Fitting a nanobody to the helices and loops of a Funneliformis protein

A site built from helices and loops poses a mixed chemical problem. Its nonpolar surfaces invite burial, but its charged side chains and exposed backbone need new partners wherever a binder displaces water. The site considered here belonged to 16522_t:CDS:1, a protein from Funneliformis geosporum.

Target sequence: MKNRWMSELEMIKQNPGQSVSDYAQKFKMLMQRVDTTGGFGQHYIISKFIRGLSPHLMTMVVGHSPQTLDAAITKAKEIETGFTIAQPVQQQQ

Starting nanobody (VHH): EVQLVESGGGLVQPGGSLRLSCAASGFTISSYVMAWFRQAPGKEREFVAESYPDGKTNYGASVVGRFTMSRDDSKNTVYLQMNSLRAEDTAVYYCAAVLPDNYFYDFDYWGQGTLVTVSS

Folding the sequences together gives this model.
């Protein structure tokens, strides 16, 4: 039986409306709890973070080939800011 | 055909040393993240070490300071120097490879493993 932190790791994703900063903070805290024995490599950690991003952010972050968790977080934040500025606001109702 | 072939495993006493090799064929390691994993009987596969094409190397917390991973691109081979071995290092050690920008797949290639036994 997996402990609850490993189960949370399997399911962690950026929720609809959740900022990259909030997602990243939650992800880092979870990794600190789960990775007490050093059982995960950096490629796995980076991949898990990226695969949990919203689909559009994920696609763009992959295109920049980040090779550290911090680089992936930074790039995701930069893209999120660009999308917020560049996205037309739906002007209905 | 892509192959990763590990060698150098064996029986060693606690405190001893071993050097594992992983020879790659069918692809060149120079563009790949190369990694070592291990699996003890009845346990999940555990990350040991990884080496990026730019020379960055990362280690699992249980082996940092004791194990050193290196690569020789001219021989298409990676190595794991294991020092200060302990009983808990007993496992089958696997070599693996993945492109650094492949975030949607596990490691692309895996070796068949080499057994390391650390016995008092």
């Amino acid at each position: 039986m997996k402990n609850r932190w490993m189960s949370e790791l399997e399911m962690i994703k950026q929720n609809p409306g959740q900022s990259v900063s909030d997602y990243a903070q939650k992800f880092k805290m979870l990794m600190q709890r789960v990775d007490t024995t050093g059982g995960f490599g950096q490629h796995y950690i980076i991949s898990k973070f990226i695969r949990g991003l919203s689909p559009h952010l994920m696609t763009m972050v992959v295109g920049h080939s980040p090779q550290t968790l911090d680089a992936a977080i930074t790039k995701a934040k930069e893209i999120e800011t660009g999308f917020t500025i560049a996205q037309p606001v739906q002007q209905q109702q | 055909e892509v192959q990763l072939v590990e060698s150098g495993g064996g029986l060693v006493q606690p405190g001893g040393s071993l050097r594992l090799s992983c020879a790659a064929s069918g692809f060149t390691i120079s563009s790949y993240v190369m990694a070592w994993f291990r699996q003890a009987p009845g346990k999940e596969r555990e990350f040991v070490a990884e080496s990026y094409p730019d020379g960055k190397t990362n280690y699992g917390a249980s082996v940092v300071g004791r194990f050193t991973m290196s690569r020789d691109d001219s021989k298409n081979t990676v190595y794991l120097q294991m020092n200060s071995l302990r009983a808990e290092d007993t496992a089958v050690y696997y070599c693996a490879a993945v492109l650094p920008d492949n975030y949607f797949y596990d490691f692309d290639y895996w070796g068949q493993g080499t057994l390391v036994t650390v016995s008092s």

All structures and binding effects described here were computed, and would need to be confirmed by experiment. Residues are numbered sequentially along each chain, without an antibody numbering scheme.

In the starting model, the binder's framework and CDR2 met the target from F40 to H43, while CDR3 reached across to target I46, I50 and V62. Each variant was made from, and compared with, the best design up to that point, called the reference.

The mutation E50→H replaced a CDR2 glutamate that lay against target G41 and Q42 and hydrogen-bonded to the backbone of Q42 and H43. When it was introduced, the predicted complex was far weaker, and the binder could not be placed reliably. Target Q42 and H43 began a helix, where free backbone NH groups suit a carboxylate, and histidine probably could not cap them in the same way.

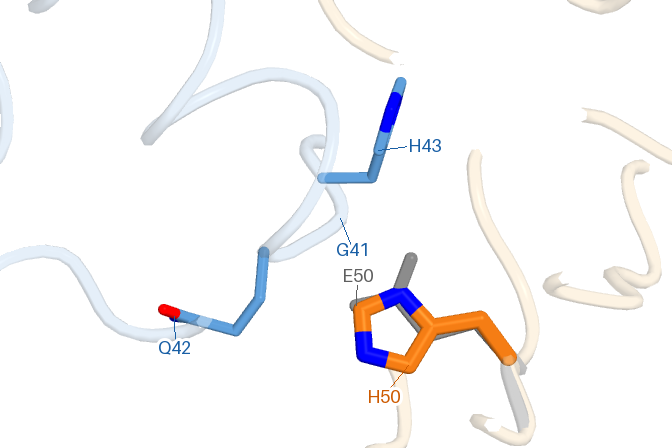
E50→H overlaid on the reference pose beside target G41, Q42 and H43, with the old side chain gray, the new one orange and the target blue. In every panel, a dashed line is a polar contact in that particular model; some don't hold up in repeat predictions, and the text doesn't count them.

E50→L removed the same hydrogen-bonding group, and came with L99→Y in CDR3, where leucine had grazed target H43. For this variant, predicted binding deteriorated sharply, and no trustworthy pose emerged. A leucine side chain cannot accept hydrogen bonds, which may explain the loss, although the effect of L99→Y was not separated.

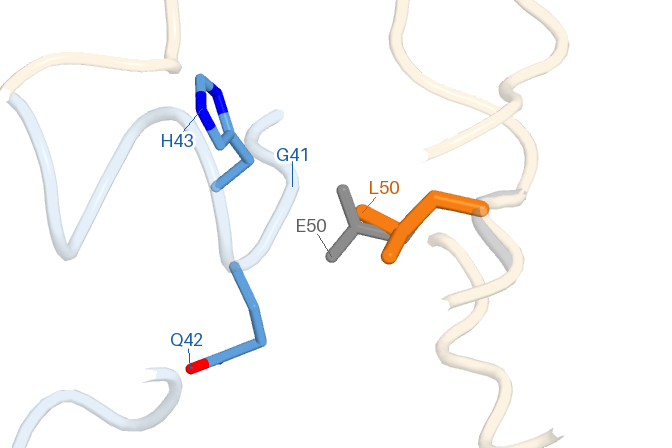
E50→L overlaid on the reference pose, with target G41, Q42 and H43.

N58→H in CDR2 was paired with D101→Y in CDR3. The asparagine had brushed target Q42, and the aspartate target V62 and S65. The sequence containing both was predicted to bind more tightly and became the reference. Binder H58 now rested against target Q42, while Y101 only skimmed target S65. The ring's fuller contact with Q42 was a plausible cause, but neither mutation was tested alone.

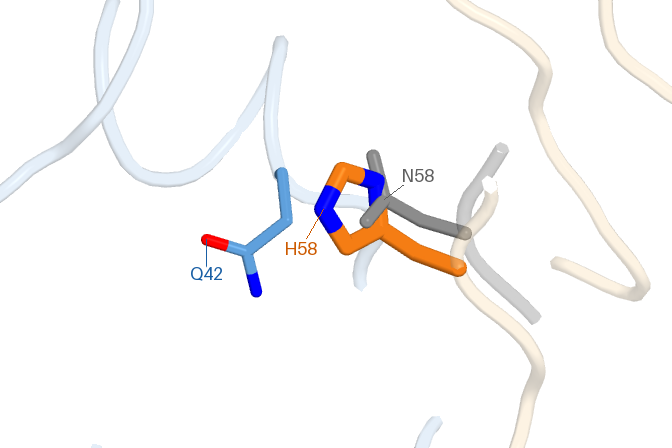
N58→H beside target Q42.

Y103→D altered a CDR3 tyrosine that nestled among target I46, S47, I50, V62 and S65. Its hydroxyl bonded to the backbone of target P66, and its own backbone to target R51. With aspartate there, the modelled complex was much weaker and had no dependable arrangement. A short, charged side chain was presumably a poor match for this largely nonpolar patch.

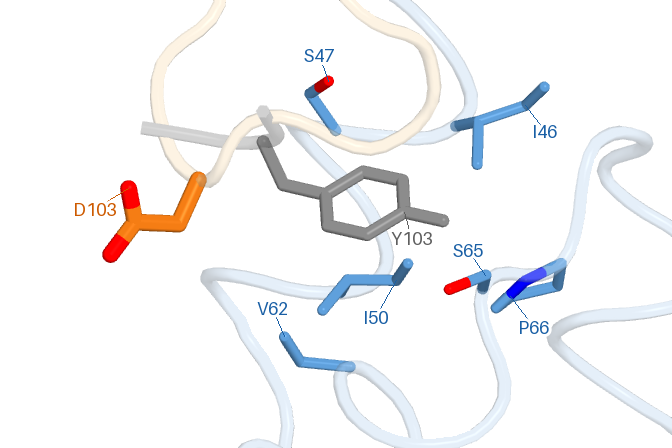
Y103→D overlaid on the reference pose, with target I46, S47, I50, V62, S65 and P66.

P100→S and F104→Y changed CDR3 together. The proline had contacted target Q67, and the phenylalanine target R51, M58 and V62. For this variant, computed binding deteriorated. S100 made only glancing contact with target H43 and Q67, and Y104 kept only target V62. Either a more flexible loop or the added hydroxyl on the ring could have been responsible.

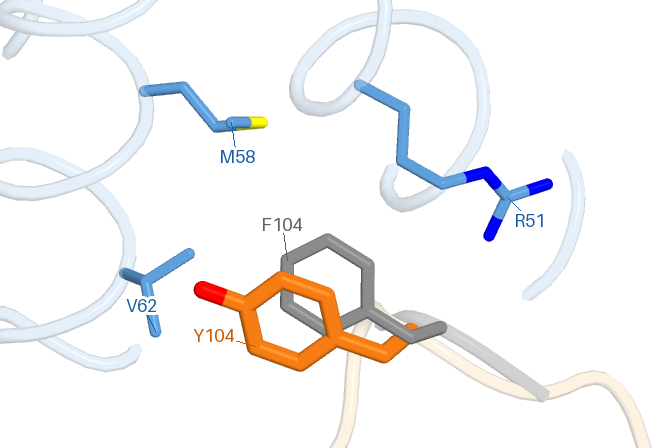
F104→Y with target R51, M58 and V62.

E50→Q put an amide in place of the binder carboxylate that bonded to the backbone of target Q42 and H43. This sequence was predicted to bind far more loosely, and its position on the target was uncertain. Glutamine has nearly the shape of glutamate, so the result suggested that the negative charge itself mattered at the partially positive end of the helix.

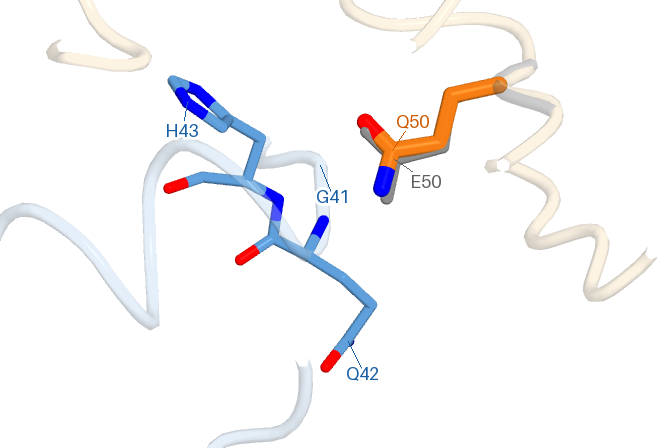
E50→Q overlaid on the reference pose, with target G41, Q42 and H43.

Y52→V in CDR2 was combined with L99→M in CDR3. The tyrosine had touched target H43 and Q67 and bonded to the H43 backbone, whereas the leucine had scarcely reached H43. When both were introduced, the predicted complex was far weaker. V52 held no lasting contact and M99 stayed marginal, although binder D106 gained a salt bridge to target R51. Losing the aromatic ring was a likely cost, but methionine may have contributed.

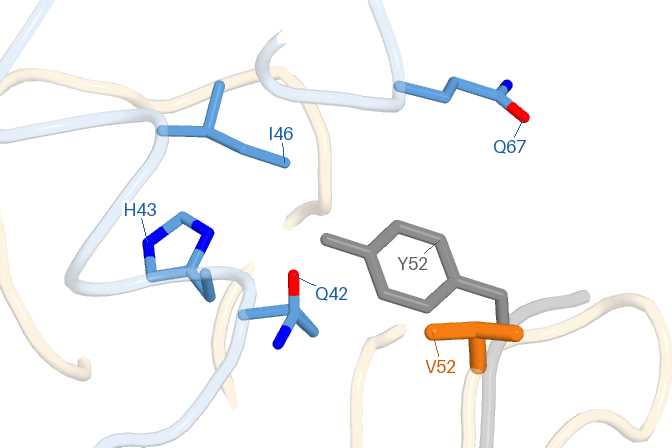
Y52→V with target Q42, H43, I46 and Q67.

N102→Q lengthened a CDR3 residue whose backbone hydrogen-bonded to target H43. For this variant, expected binding fell steeply, and the model offered no reliable pose. The contacts did not explain this, since glutamine has the same backbone. Asparagine may have helped to shape the loop.

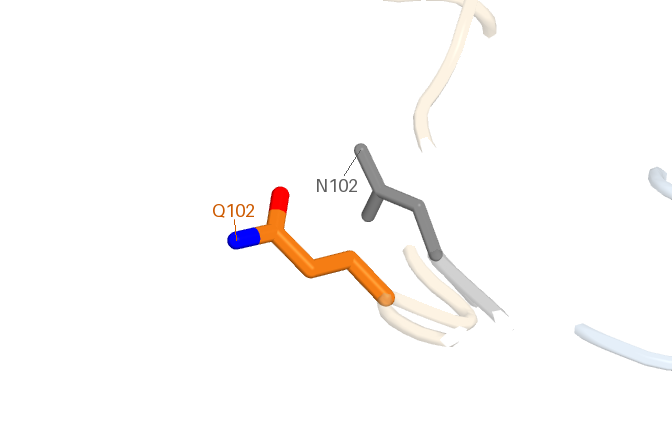
N102→Q in the binder.

H58→Y exchanged the binder ring that lay against target Q42. The sequence containing it was predicted to bind about as tightly as the reference, which kept histidine. Tyrosine also lay against Q42, suggesting that either ring could supply this contact.

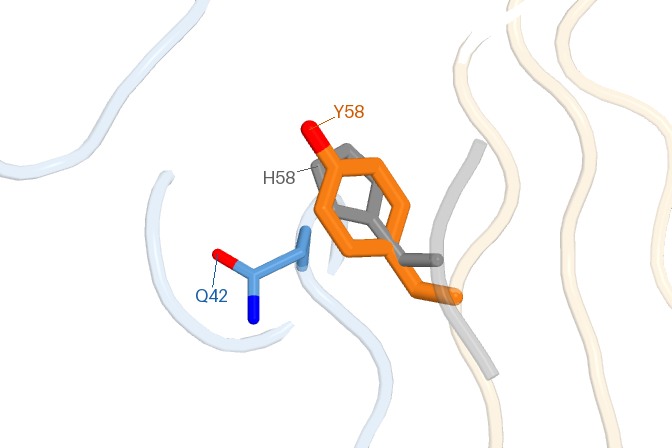
H58→Y beside target Q42.

Y103→W enlarged the binder ring that sat among target I46, I50 and V62 and bonded to the P66 backbone. When it was introduced, the computed complex was much weaker, with no well-defined binding geometry. Tryptophan was probably too bulky for the space, and it lacked the hydroxyl.

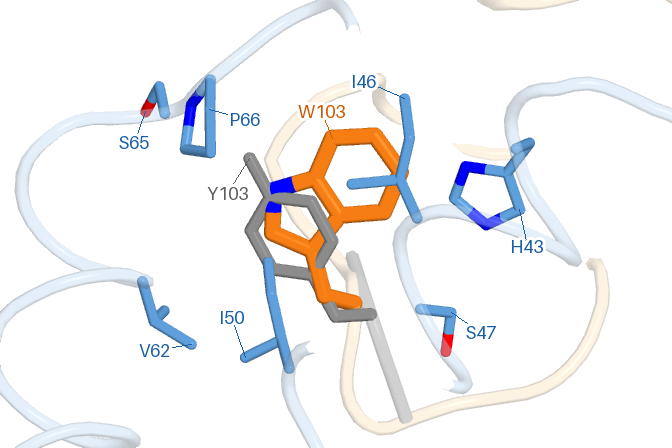
Y103→W with target H43, I46, S47, I50, V62, S65 and P66.

Y52→W made the same exchange in CDR2, where tyrosine touched target H43 and Q67 and bonded to the H43 backbone. For this variant, predicted binding improved, and it became the reference. W52 gave up the hydrogen bond but spread across target Q42, H43, I46 and Q67. The broader contact apparently outweighed the lost bond.

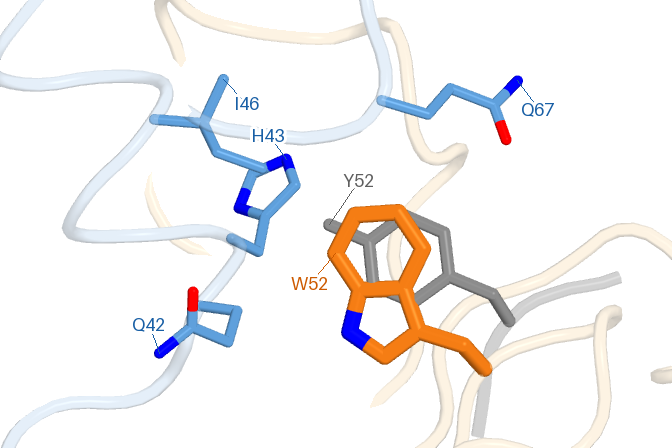
Y52→W with target Q42, H43, I46 and Q67.

E50→R reversed the binder's charge next to the backbone of target Q42 and H43. The resulting sequence was predicted to bind far more loosely and could not be positioned with confidence. A long, positive side chain was probably ill suited to a helix end that called for a negative hydrogen-bond acceptor.

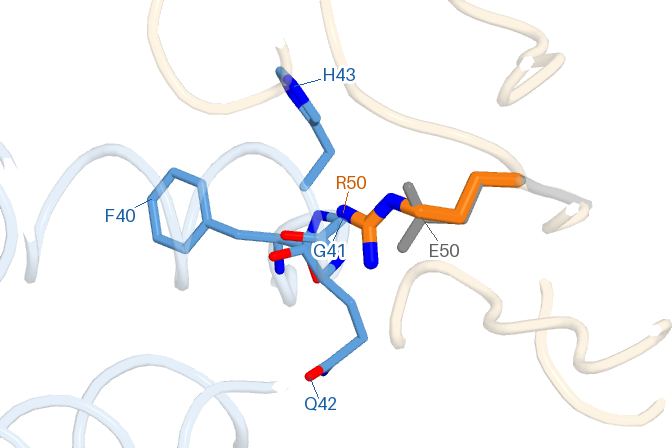
E50→R overlaid on the reference pose, with target F40, G41, Q42 and H43.

Y105→L replaced a CDR3 tyrosine that had only fleeting contact with target H43. When it was introduced, the modelled complex was tighter, and the mutation was carried into the reference. L105 settled against target Y44, S47, K48 and R51. Binder V33 also gained contact with target H43, and the backbone of binder P100 formed a hydrogen bond to it. Leucine probably fitted the helix face better, where lysine and arginine offer nonpolar stems, and let the loop sit closer.

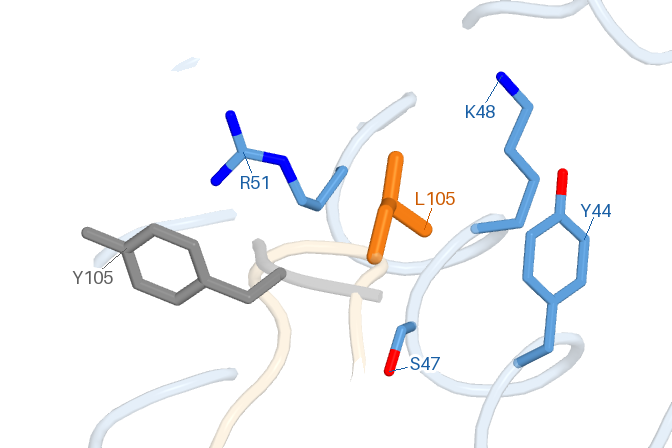
Y105→L with target Y44, S47, K48 and R51, the earlier binder overlaid on the new pose.

W52→Y and H58→Y were made together in CDR2. Tryptophan had covered target Q42, H43, I46 and Q67, and histidine had touched Q42. For this variant, predicted binding deteriorated. Both tyrosines contacted Q42, and Y52 touched H43 and bonded to its backbone, but no longer reached I46 or Q67. The backbone bonds from binder L99 and P100 to target H43 also disappeared. Because H58→Y alone had been neutral in an earlier reference, the smaller ring at 52 was the likelier cause.

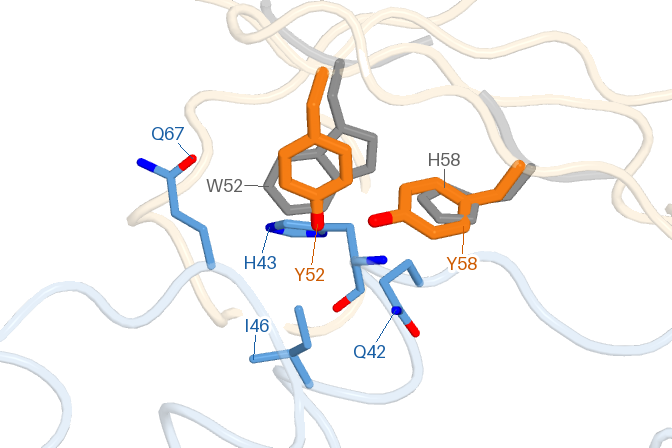
W52→Y and H58→Y with target Q42, H43, I46 and Q67.

Y103→F removed just the hydroxyl that linked this binder ring to the backbone of target P66. The sequence containing it was computed to bind far more loosely. F103 kept target S47 and I50 and engaged R51, partly through a backbone hydrogen bond, but left I46, V62, S65 and P66. Elsewhere, binder D54 and H58 gained bonds to target Q67, while binder W52 lost target Q42 and binder P100 lost its bond to target H43. The hydroxyl therefore seemed to position both the ring and the surrounding interface.

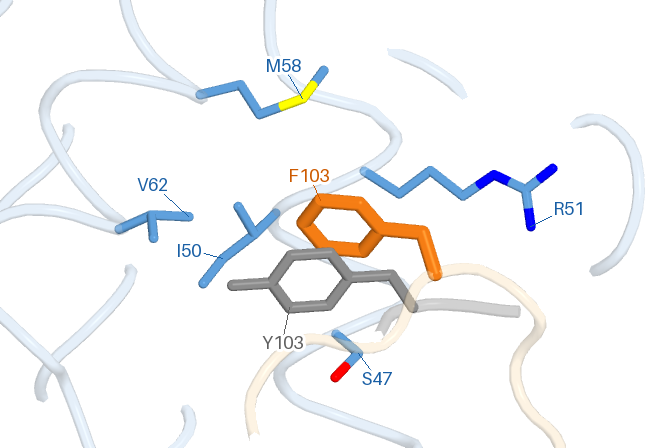
Y103→F with target S47, I50, R51, M58 and V62, the earlier binder overlaid on the new pose.

F104→D changed a CDR3 phenylalanine that by now only grazed target R51. When it was introduced, the predicted complex was about as tight as before, and the reference stayed unchanged. D104 formed a salt bridge with R51, whose benefit may have been offset by the cost of stripping water from both charges.

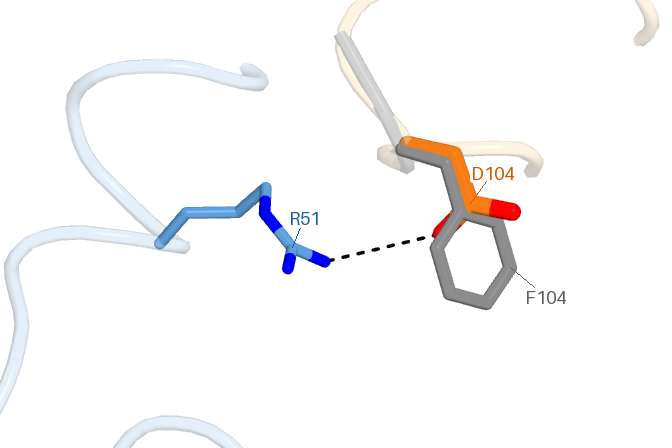
F104→D beside target R51.

W52→G removed the binder side chain spanning target Q42, H43, I46 and Q67, while H58→Y again exchanged the ring beside Q42. For this variant, modelled binding deteriorated. Y58 kept its contact, but G52 had no stable one. Binder V33 and L99 lost their links to target H43, and binder A61 its bond to target G38. New hydrogen bonds from binder Y101 to target Q67 and from the binder's F104 backbone to H43 may have partly compensated for the missing ring.

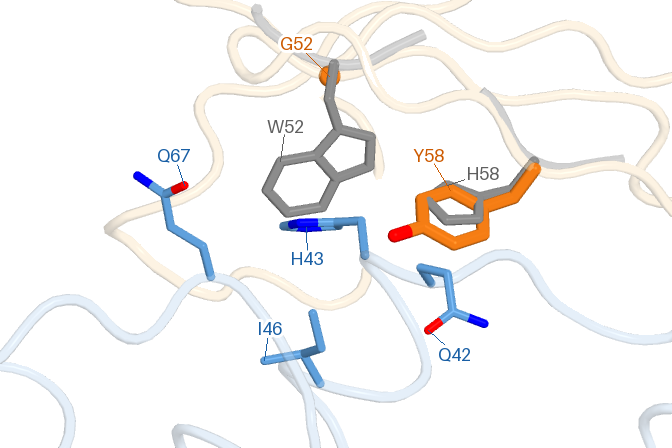
W52→G and H58→Y with target Q42, H43, I46 and Q67.

The best design overall carried N58→H, D101→Y, Y52→W and Y105→L. It was predicted to bind far better than the starting nanobody, with a confidently modelled interface.

Final sequence: EVQLVESGGGLVQPGGSLRLSCAASGFTISSYVMAWFRQAPGKEREFVAESWPDGKTHYGASVVGRFTMSRDDSKNTVYLQMNSLRAEDTAVYYCAAVLPYNYFLDFDYWGQGTLVTVSS

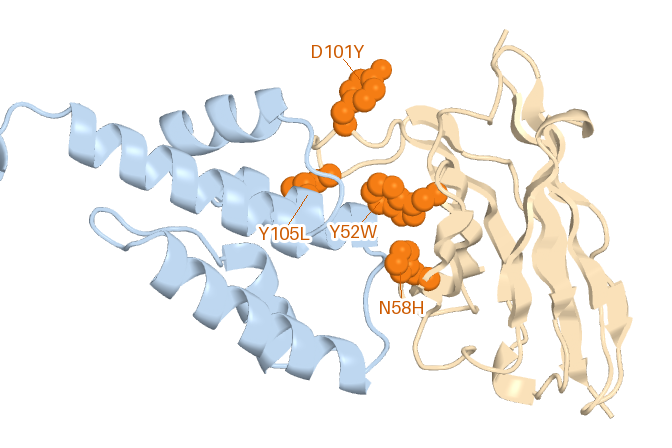
The whole final complex, with the target pale blue, the binder pale orange and the side chains that differ from the start as orange spheres.

The predictions favored a binder with two exacting anchors: glutamate at 50 for the helix end at target Q42 and H43, and tyrosine at 103, with its ring against target I46, I50 and V62 and its hydroxyl on the P66 backbone. Around these they favored a broad tryptophan at 52, a compact leucine at 105 against the target helix, and asparagine retained at 102. Binder position 58 accepted histidine or tyrosine, and 104 accepted phenylalanine or aspartate once L105 was present. Y101 was carried along without a separate test. The changes to avoid, by these predictions, were neutralizing or reversing the charge at 50, altering the ring or hydroxyl at 103, lengthening 102 and, on the evidence of paired mutations, shrinking 52 or combining P100→S with F104→Y.